Target, the ribonuclease P protein component from Effusibacillus: MNSIHRLKDNRDFQKVFQKGKSFANRYLVLYHAPNQLDHYRVGFSVSKKVGNAVVRNRVKRYLREAVRAEGPDPSLPVDFVIIARPSSAGLDFDGFRKNLVHLLMKTGYIKKESRVNK

Starting nanobody, numbered sequentially along the chain: QVQLVETGGGLVQPGGSLRLSCAASGFTFSDGIMGWARQVPGKGLEWVSYILFDGNTYYQDSVKGRFTISRDNAKSTVYLQMNSLKPEDTAVYYCATHYAKGEDGPIEESWGQGTQVTVSS

A model of the two together, with the target as the first chain:
């Protein structure tokens, strides 16, 4: 189930934060930077204000599943870091999914709007 | 206006310790990623350590085990405890943050003025 390539290396996180771009909405922050791979990678961070460790692990799981469902082209050479802000504490999966889609559209990594698919 | 104010730099002998502090204002501190970078003479600017919203910490290999980053969200302050200092740690150390300015939009980056750390052999 974990087909998503994870961003794990300390230096790769630093590169995304130092050289990348970012966009926020009320609930999430999306950092993104080019990589030199043939696929995207994603890292996750959840604010401590969201809840205890059990709650934060559930939020990370929701975000992983949202990326699986709504992520960009698997071959995209981009590293992402997705941060759950304190305001996301009450969201369910659909809330995380919708807000991830919003950020991916705003940053141009997915371009389809639902009305275009008619 | 975002402000980051570093304190705690100075001159120290090899093997010594310093604690840097960075007081932050003008943004929602708990939404910020906080970090320390340094400008080492003869090298470019390099990140030293950062701490995420969730309290997870990351360190450059050359300082791991000797430096400890922490944050106190109630005081809007980030710290860098530097132990077992070496001459190669001599640098200007900068506090930096990435923060959301509002509910929607790009993340902003701000830097402090820097504080000199000199480790004299």
């Amino acid at each position: 189930m974990n087909s998503i390539h994870r961003l794990k290396d300390n230096r790769d996180f630093q590169k995304v934060f130092q050289k990348g771009k970012s966009f926020a909405n009320r609930y999430l922050v999306l950092y993104h930077a080019p990589n030199q791979l043939d696929h995207y990678r994603v890292g996750f961070s959840v604010s401590k204000k969201v809840g205890n460790a059990v709650v934060r692990n559930r939020v990370k799981r929701y975000l992983r599943e949202a990326v699986r469902a709504e992520g960009p082209d698997p071959s995209l050479p981009v590293d992402f870091v997705i941060i759950a802000r304190p305001s996301s504490a009450g969201l369910d999966f659909d809330g995380f999914r919708k807000n991830l889609v919003h950020l991916l559209m705003k940053t141009g990594y997915i371009k389809k709007e639902s009305r275009v698919n008619k | 206006q975002v402000q980051l104010v570093e304190t705690g730099g100075g001159l120290v002998q090899p093997g010594g310790s310093l604690r840097l502090s960075c007081a932050a204002s003008g943004f929602t501190f708990s939404d910020g990623i906080m970090g320390w970078a340094r400008q080492v003479p003869g090298k470019g600017l390099e990140w030293v350590s950062y701490i995420l919203f969730d309290g997870n910490t990351y360190y450059q290999d050359s300082v791991k085990g000797r430096f400890t980053i922490s944050r106190d969200n109630a005081k809007s302050t980030v710290y860098l405890q530097m132990n077992s200092l070496k001459p190669e740690d001599t640098a200007v150390y900068y506090c930096a943050t990435h923060y959301a300015k509002g509910e929607d939009g790009p993340i902003e980056e701000s830097w402090g003025q820097g504080t000199q750390v000199t480790v004299s052999s």

All structures and binding changes here are computed rather than measured, and reflect how a structure prediction model rates each variant's interface.

## Variant 1: D31T/H98I/A100K/E103L

Summary for D31T/H98I/A100K/E103L: a predicted setback. The model finds no reliable binding position. The edits remove side chains that form a salt bridge (CDR1 Asp31 to target Arg85) and a hydrogen bond (CDR3 His98 to target Tyr31). Either loss could matter, but neither is isolated. The starting nanobody remains the working design.

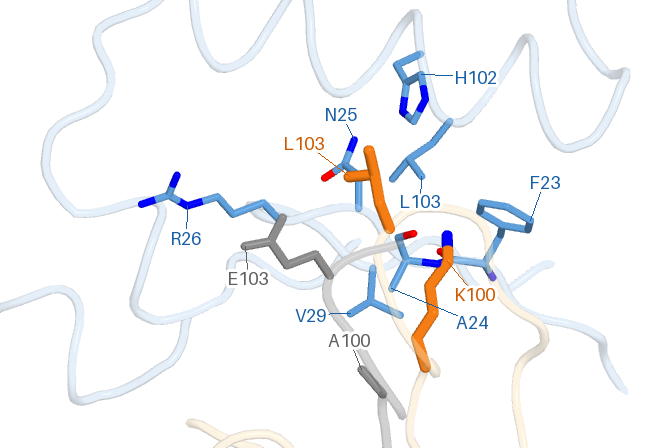
E103L and A100K laid onto the earlier pose near target Ala24, Asn25 and Arg26, with old side chains gray, new ones orange and target residues blue. In every panel, a dashed line is a polar contact in that particular model; a bond that most other predictions lack is treated as absent in the text.

## Variant 2: D31W/F53Y/H98Q/G105Y

Against the target, D31W/F53Y/H98Q/G105Y is predicted to perform worse than the working design. Its placement is uncertain, and it is dropped. Binder Asp31 and His98 are again replaced, and a large ring at CDR3 Gly105 may crowd that residue's backbone hydrogen bond to target Ala24.

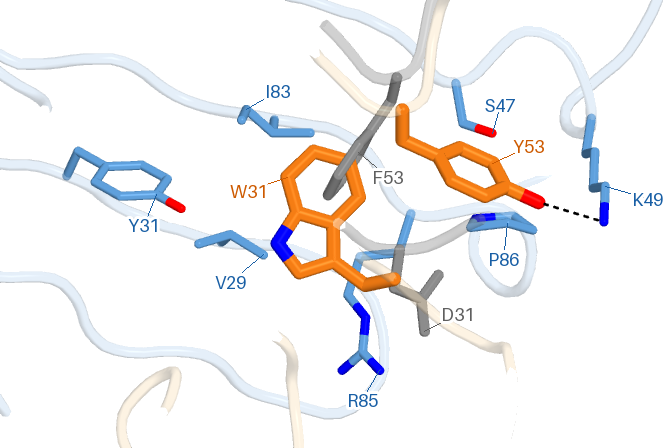
F53Y and D31W near target Tyr31, Ile83 and Arg85.

## Variant 3: I33L/Y50F

With I33L/Y50F, the nanobody is expected to bind better. In CDR1, Leu33 keeps the isoleucine's contact with target Phe17 but leaves target Tyr31. In CDR2, Phe50 also stays against Phe17, while the contact with target Gln14 lapses in this structure. Reshaping one side chain and removing a hydroxyl from the other may suit that nonpolar ring, though the contacts show no obvious gain. Both edits enter the working design.

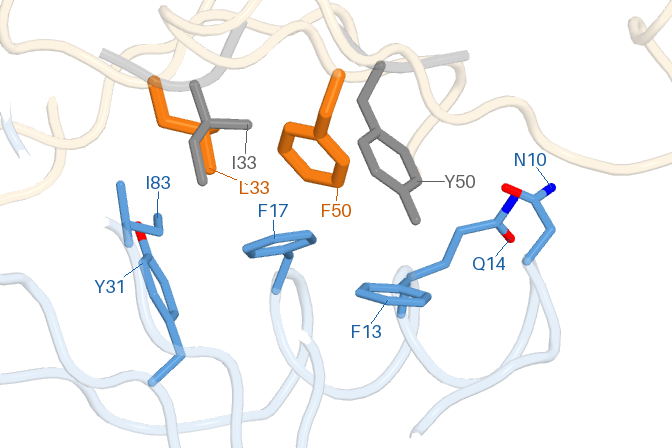
Y50F and I33L near target Gln14, Phe17 and Tyr31.

## Variant 4: D104E

The model suggests that D104E raises affinity. In CDR3, Asp104 lay against target Asn25. Glu104 instead rests on target Phe23 and His102 and forms a salt bridge with target Lys106. The extra methylene probably gives the acid the reach it needs, outweighing a lost backbone hydrogen bond between binder Tyr59 and target Asn10. The edit is kept.

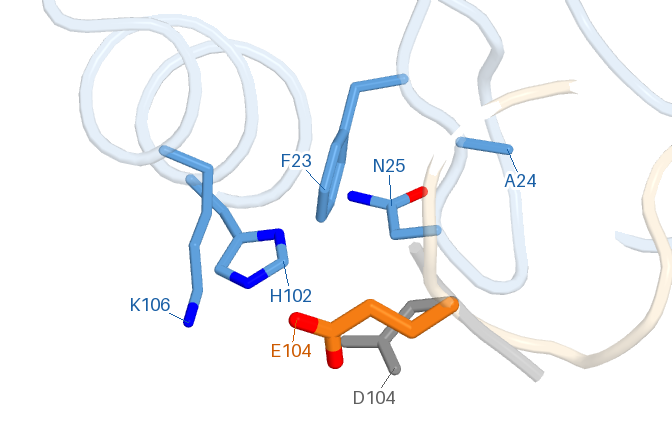
D104E near target Phe23, Asn25, His102 and Lys106.

## Variant 5: Y58F/A100L

Summary for Y58F/A100L: a neutral change in predicted binding. CDR2 Phe58 meets target Asn10 and Phe13 just as the tyrosine did. CDR3 Ala100 only grazed target Arg85, whereas Leu100 settles against target Ala24. Elsewhere, gains are accompanied by losses, including binder Asp31's contact with target Pro86. Neither edit is kept.

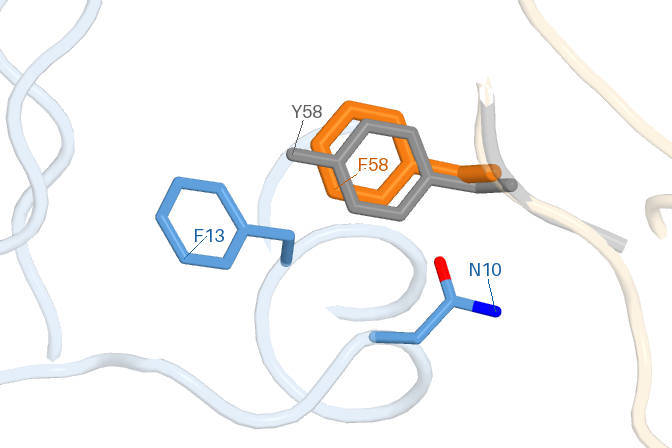
Y58F beside target Asn10 and Phe13.

## Variant 6: F50M/T57L/H98V/E104I

F50M/T57L/H98V/E104I is predicted to perform far worse than the working design. No dependable complex emerges, and the variant is discarded. Binder Ile104 cannot form a salt bridge with target Lys106, Val98 has no side-chain hydrogen bond to offer target Tyr31, and Met50 gives up the ring facing target Phe17. Their separate costs are unknown.

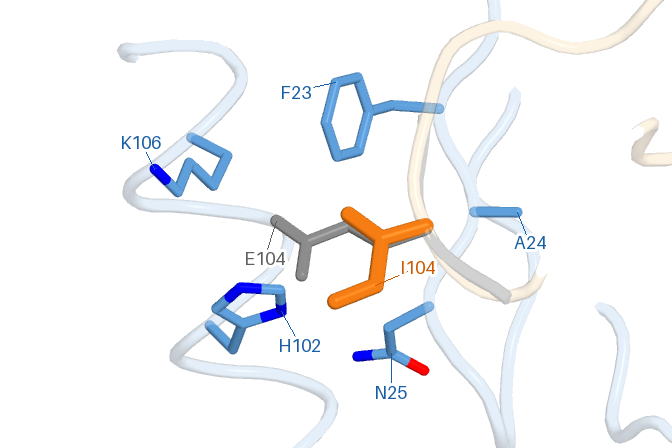
E104I near target Phe23, His102 and Lys106.

## Variant 7: I107K

With I107K, the nanobody is expected to bind worse. CDR3 Ile107 sits against target Ser22 and Val29. Lysine keeps these contacts and adds target Ala24, while binder Tyr59 regains its backbone hydrogen bond to target Asn10. The contacts alone do not explain the decline, but a charged amine may suit this largely nonpolar strand surface less well than a branched hydrocarbon. Ile107 stays.

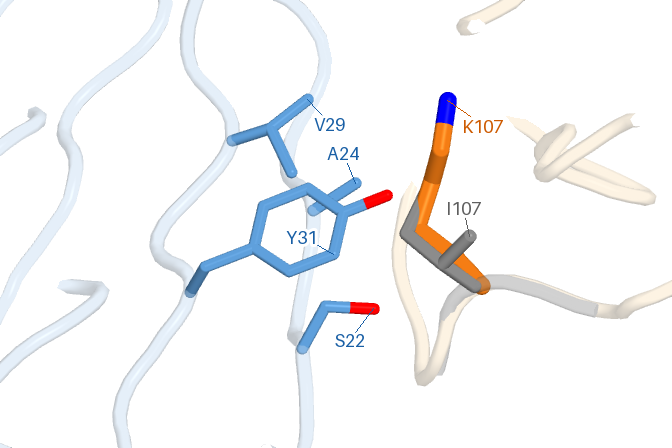
I107K near target Ser22, Ala24 and Val29.

## Variant 8: F50Y/N56I/A100L/I107P

The model suggests that F50Y/N56I/A100L/I107P lowers affinity. Binder Pro107 trades target Val29 for Phe23 and lacks the backbone NH that can help pair strands. Binder Tyr50 keeps target Phe17 but loses Gln14, which Phe50 touches in the current working design. Binder Leu100 reaches target Ala24 and Arg85, and position 56 stays clear of the target. The losses at 50 and 107 are plausible causes, and nothing is carried forward.

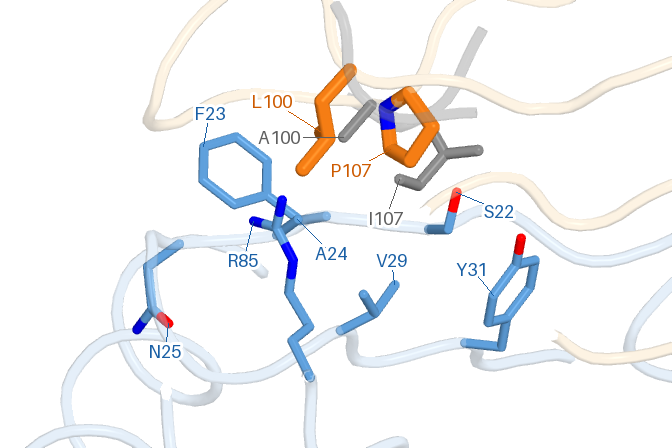
I107P and A100L near target Ser22, Phe23, Ala24, Val29 and Arg85.

## Variant 9: L33T/Y59H/E103R/P106M

Summary for L33T/Y59H/E103R/P106M: a large predicted setback. The model cannot place this variant with confidence, and it is set aside. Binder Arg103 would put positive charge beside target Arg26, where Glu103 makes a backbone hydrogen bond. Binder Thr33 offers target Phe17 less nonpolar surface, and Met106 replaces the rigid proline against target Phe23. Any of these could contribute.

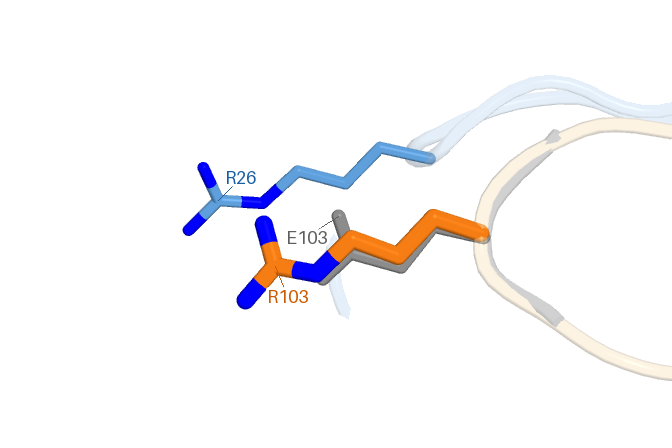
E103R beside target Arg26.

## Variant 10: Y58F

Y58F alone is predicted to perform on par with the working design. The binder's ring stays against target Asn10 and Phe13 and also meets Gln14. The hydroxyl appears dispensable, consistent with variant 5. The working design retains Tyr58.

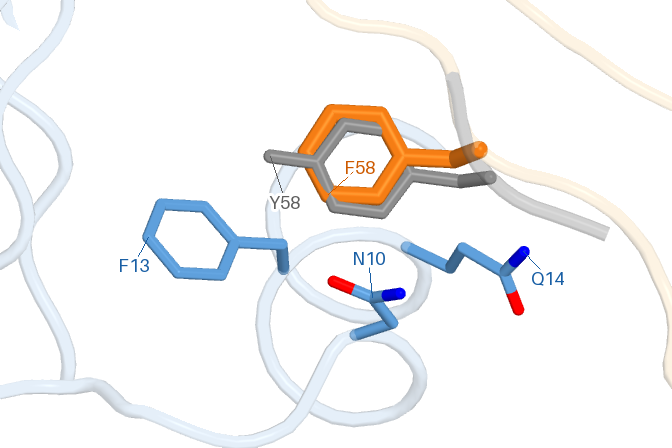
Y58F near target Asn10, Phe13 and Gln14.

## Variant 11: L52G/F53Y/Y58F

With L52G/F53Y/Y58F, the nanobody is expected to bind better. In CDR2, Gly52 gives up the leucine's contact with target Phe17. The neighboring ring, formerly against target Ser47 and Ile83, now meets Phe17, Tyr31 and Ile83, and its new hydroxyl hydrogen-bonds to target Tyr31. Removing binder Leu52 may make room for Tyr53, although the two edits are not separated. Binder Phe58, neutral on its own, still contacts target Asn10 and Phe13. All three are kept.

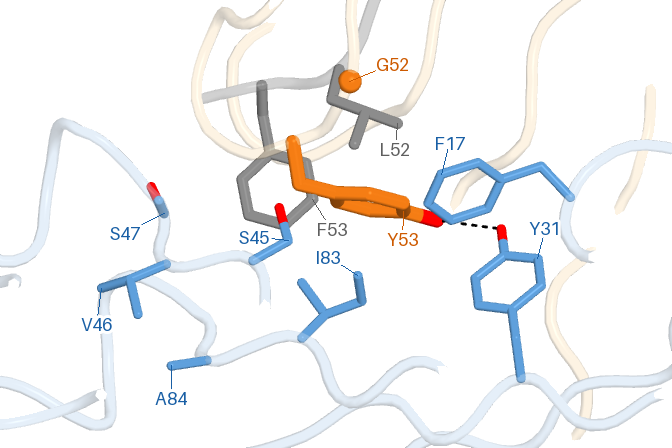
F53Y and L52G near target Phe17, Tyr31, Ser47 and Ile83.

## Variant 12: Y53R/T57A/I107R

The model suggests that Y53R/T57A/I107R leaves affinity far lower. The binding position is unresolved, and the edits are dropped. Binder Arg53 replaces the ring against target Phe17, Tyr31 and Ile83, while Arg107 brings charge toward target Val29, echoing variant 7. Both patches probably prefer uncharged partners. Binder Thr57 only brushed target Asn10.

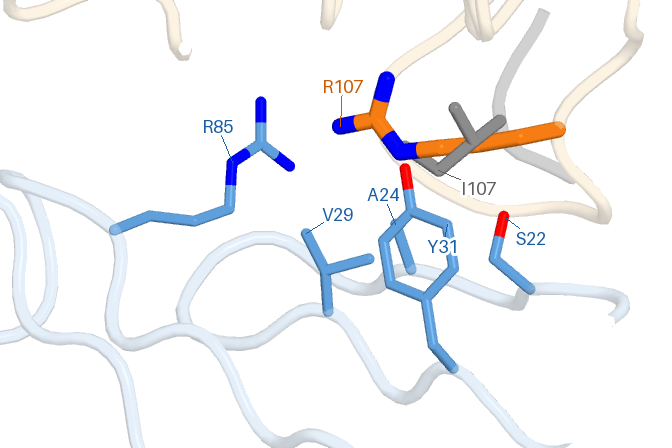
I107R near target Ser22, Ala24 and Val29.

## Variant 13: D31A/F50I/Y53L/F58V

Summary for D31A/F50I/Y53L/F58V: a major setback in predicted binding. No trustworthy arrangement is found, so the working design stands. The CDR2 rings facing target Phe13 and Phe17 all become smaller aliphatic groups, suggesting that hydrophobicity alone may not suffice. However, the edits also remove the groups that bond to target Arg85 and Tyr31.

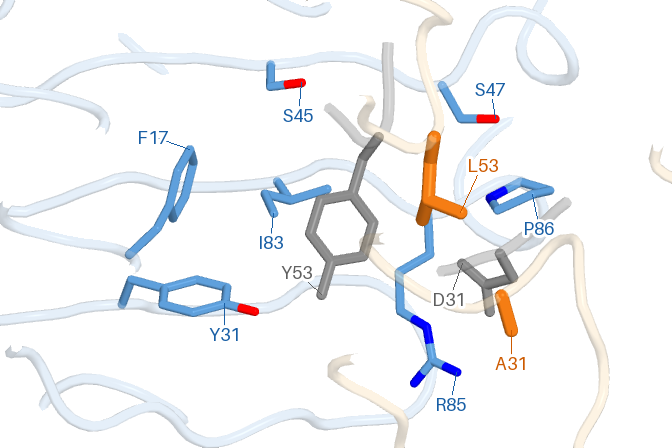
Y53L and D31A near target Phe17, Tyr31, Ile83 and Arg85.

## Variant 14: G55A/Y59R/E104Q/G105N

G55A/Y59R/E104Q/G105N is predicted to perform much worse than the working design. The model cannot settle on a complex, and no edit is kept. Binder Gln104 has glutamate's length but lacks the charge that pairs with target Lys106. Replacing binder Gly105, bonded to target Ala24, or Gly55, which has no steady contact, could also disturb loop shape.

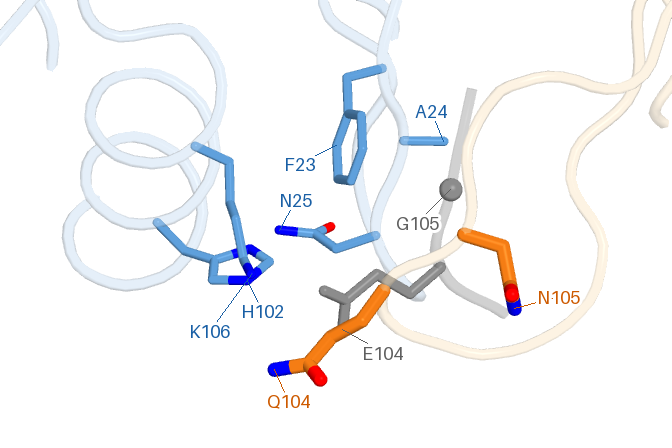
E104Q and G105N near target Phe23, Ala24, His102 and Lys106.

## Variant 15: H98K/G102H

With H98K/G102H, the nanobody is expected to bind better. Binder Lys98 exchanges the histidine's hydrogen bond to target Tyr31 for one to the backbone of target Phe17, so this position can accommodate another polar partner. Binder Gly102 grazed target Arg85, and its histidine replacement makes no lasting contact. The source of the gain is unclear. Both edits are kept.

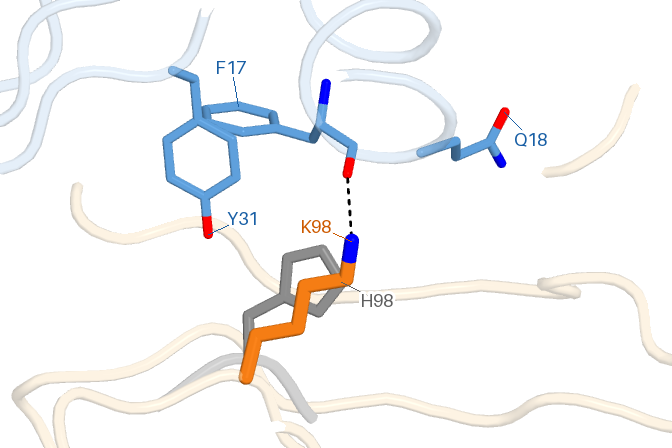
H98K near target Phe17, Gln18 and Tyr31.

## Variant 16: D31F/F50L/D54I/P106F

The model suggests that D31F/F50L/D54I/P106F lowers affinity sharply. Its placement is unreliable, and it is discarded. Nonpolar groups replace binder Asp31 and Asp54, which bond to target Arg85 and Ser45. The binder also loses the Phe50 ring spanning target Gln14, Phe17 and Gln18, and the proline against target Phe23. No single loss can be blamed.

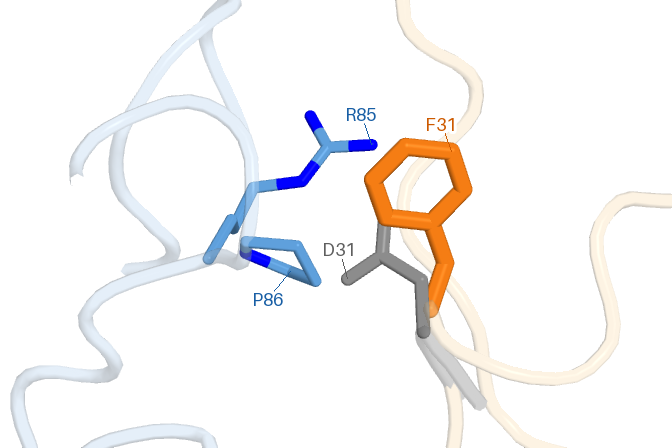
D31F laid onto the earlier pose beside target Arg85 and Pro86.

## Variant 17: T28N/N56T/K98H/E108T

Summary for T28N/N56T/K98H/E108T: a predicted improvement. Binder His98 restores the hydrogen bond to target Tyr31 in place of the one to Phe17. Binder Thr56 now lightly touches target Asn10, and neighboring Thr57 gains a backbone hydrogen bond to that residue, which may help. Binder positions 28 and 108 have no steady contact before or after. Because both changes at 98 came with other edits, neither establishes whether histidine or lysine is preferable. All four edits are kept.

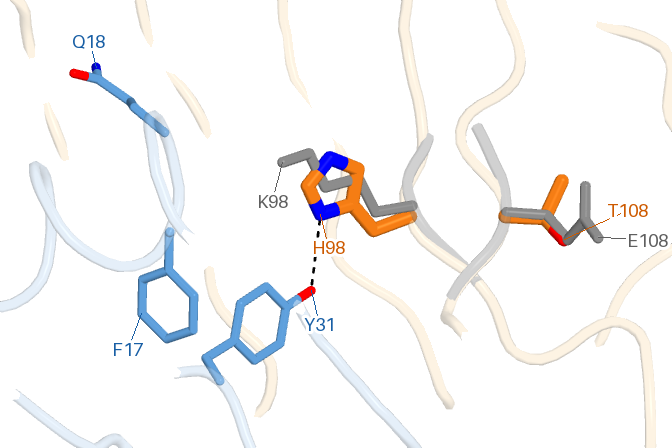
K98H and E108T, with target Phe17, Gln18 and Tyr31.

## Variant 18: L33Y

L33Y is predicted to perform far worse than the working design. Binder Tyr33 keeps the leucine's contact with target Phe17 and adds a hydrogen bond to its backbone, but binder Thr57 loses its bond to target Asn10. The larger ring may crowd the side chains gathered around Phe17 and shift the nanobody, though the contacts do not fully explain so large a drop. Leu33 stays.

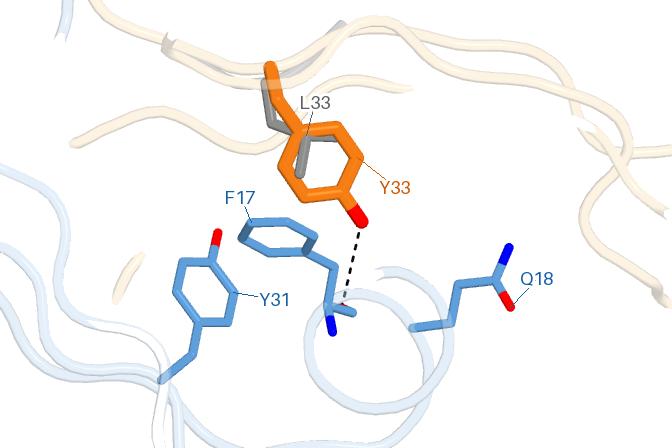
L33Y near target Phe17, Gln18 and Tyr31.

## Final design

Variant 17 is the best overall, with a confidently modelled interface and far better predicted binding than the start. It carries T28N/I33L/Y50F/L52G/F53Y/N56T/Y58F/G102H/D104E/E108T.

Final sequence: QVQLVETGGGLVQPGGSLRLSCAASGFNFSDGLMGWARQVPGKGLEWVSFIGYDGTTFYQDSVKGRFTISRDNAKSTVYLQMNSLKPEDTAVYYCATHYAKHEEGPITESWGQGTQVTVSS

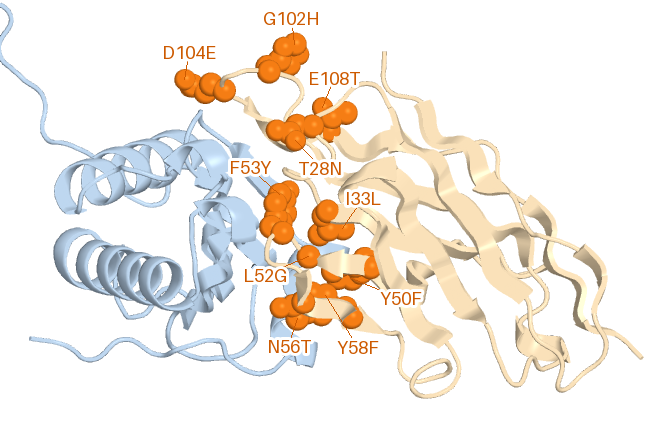
The final complex, with the target pale blue, the binder pale orange and side chains that differ from the start as orange spheres.

## What the predictions favor

Around target Phe17 and its helix, the predictions favor a medium aliphatic side chain at binder position 33 and aromatic rings at 47, 50, 53 and 58. Tyr53, paired with Gly52, supplies both packing and a hydrogen bond to target Tyr31, which binder His98 also bonds to. Position 58 accepts phenylalanine or tyrosine.

Along the target's Ser22 to Arg26 stretch, the favored CDR3 makes backbone hydrogen bonds through Glu103 and Gly105, with Pro106 against target Phe23 and nonpolar Ile107 against target Val29. Binder acids meet the target's basic residues: Asp31 with Arg85, Glu103 with Arg26 and Glu104 with Lys106. Binder Asp54 adds a hydrogen bond to target Ser45.

Single edits give the clearest guidance: glutamate over aspartate at binder position 104, and avoiding tyrosine at 33 and lysine at 107. Combined edits argue more tentatively against removing the interface acids, shrinking the CDR2 rings or replacing Gly105 and Pro106. An added contact or hydrogen bond does not by itself mean better predicted binding.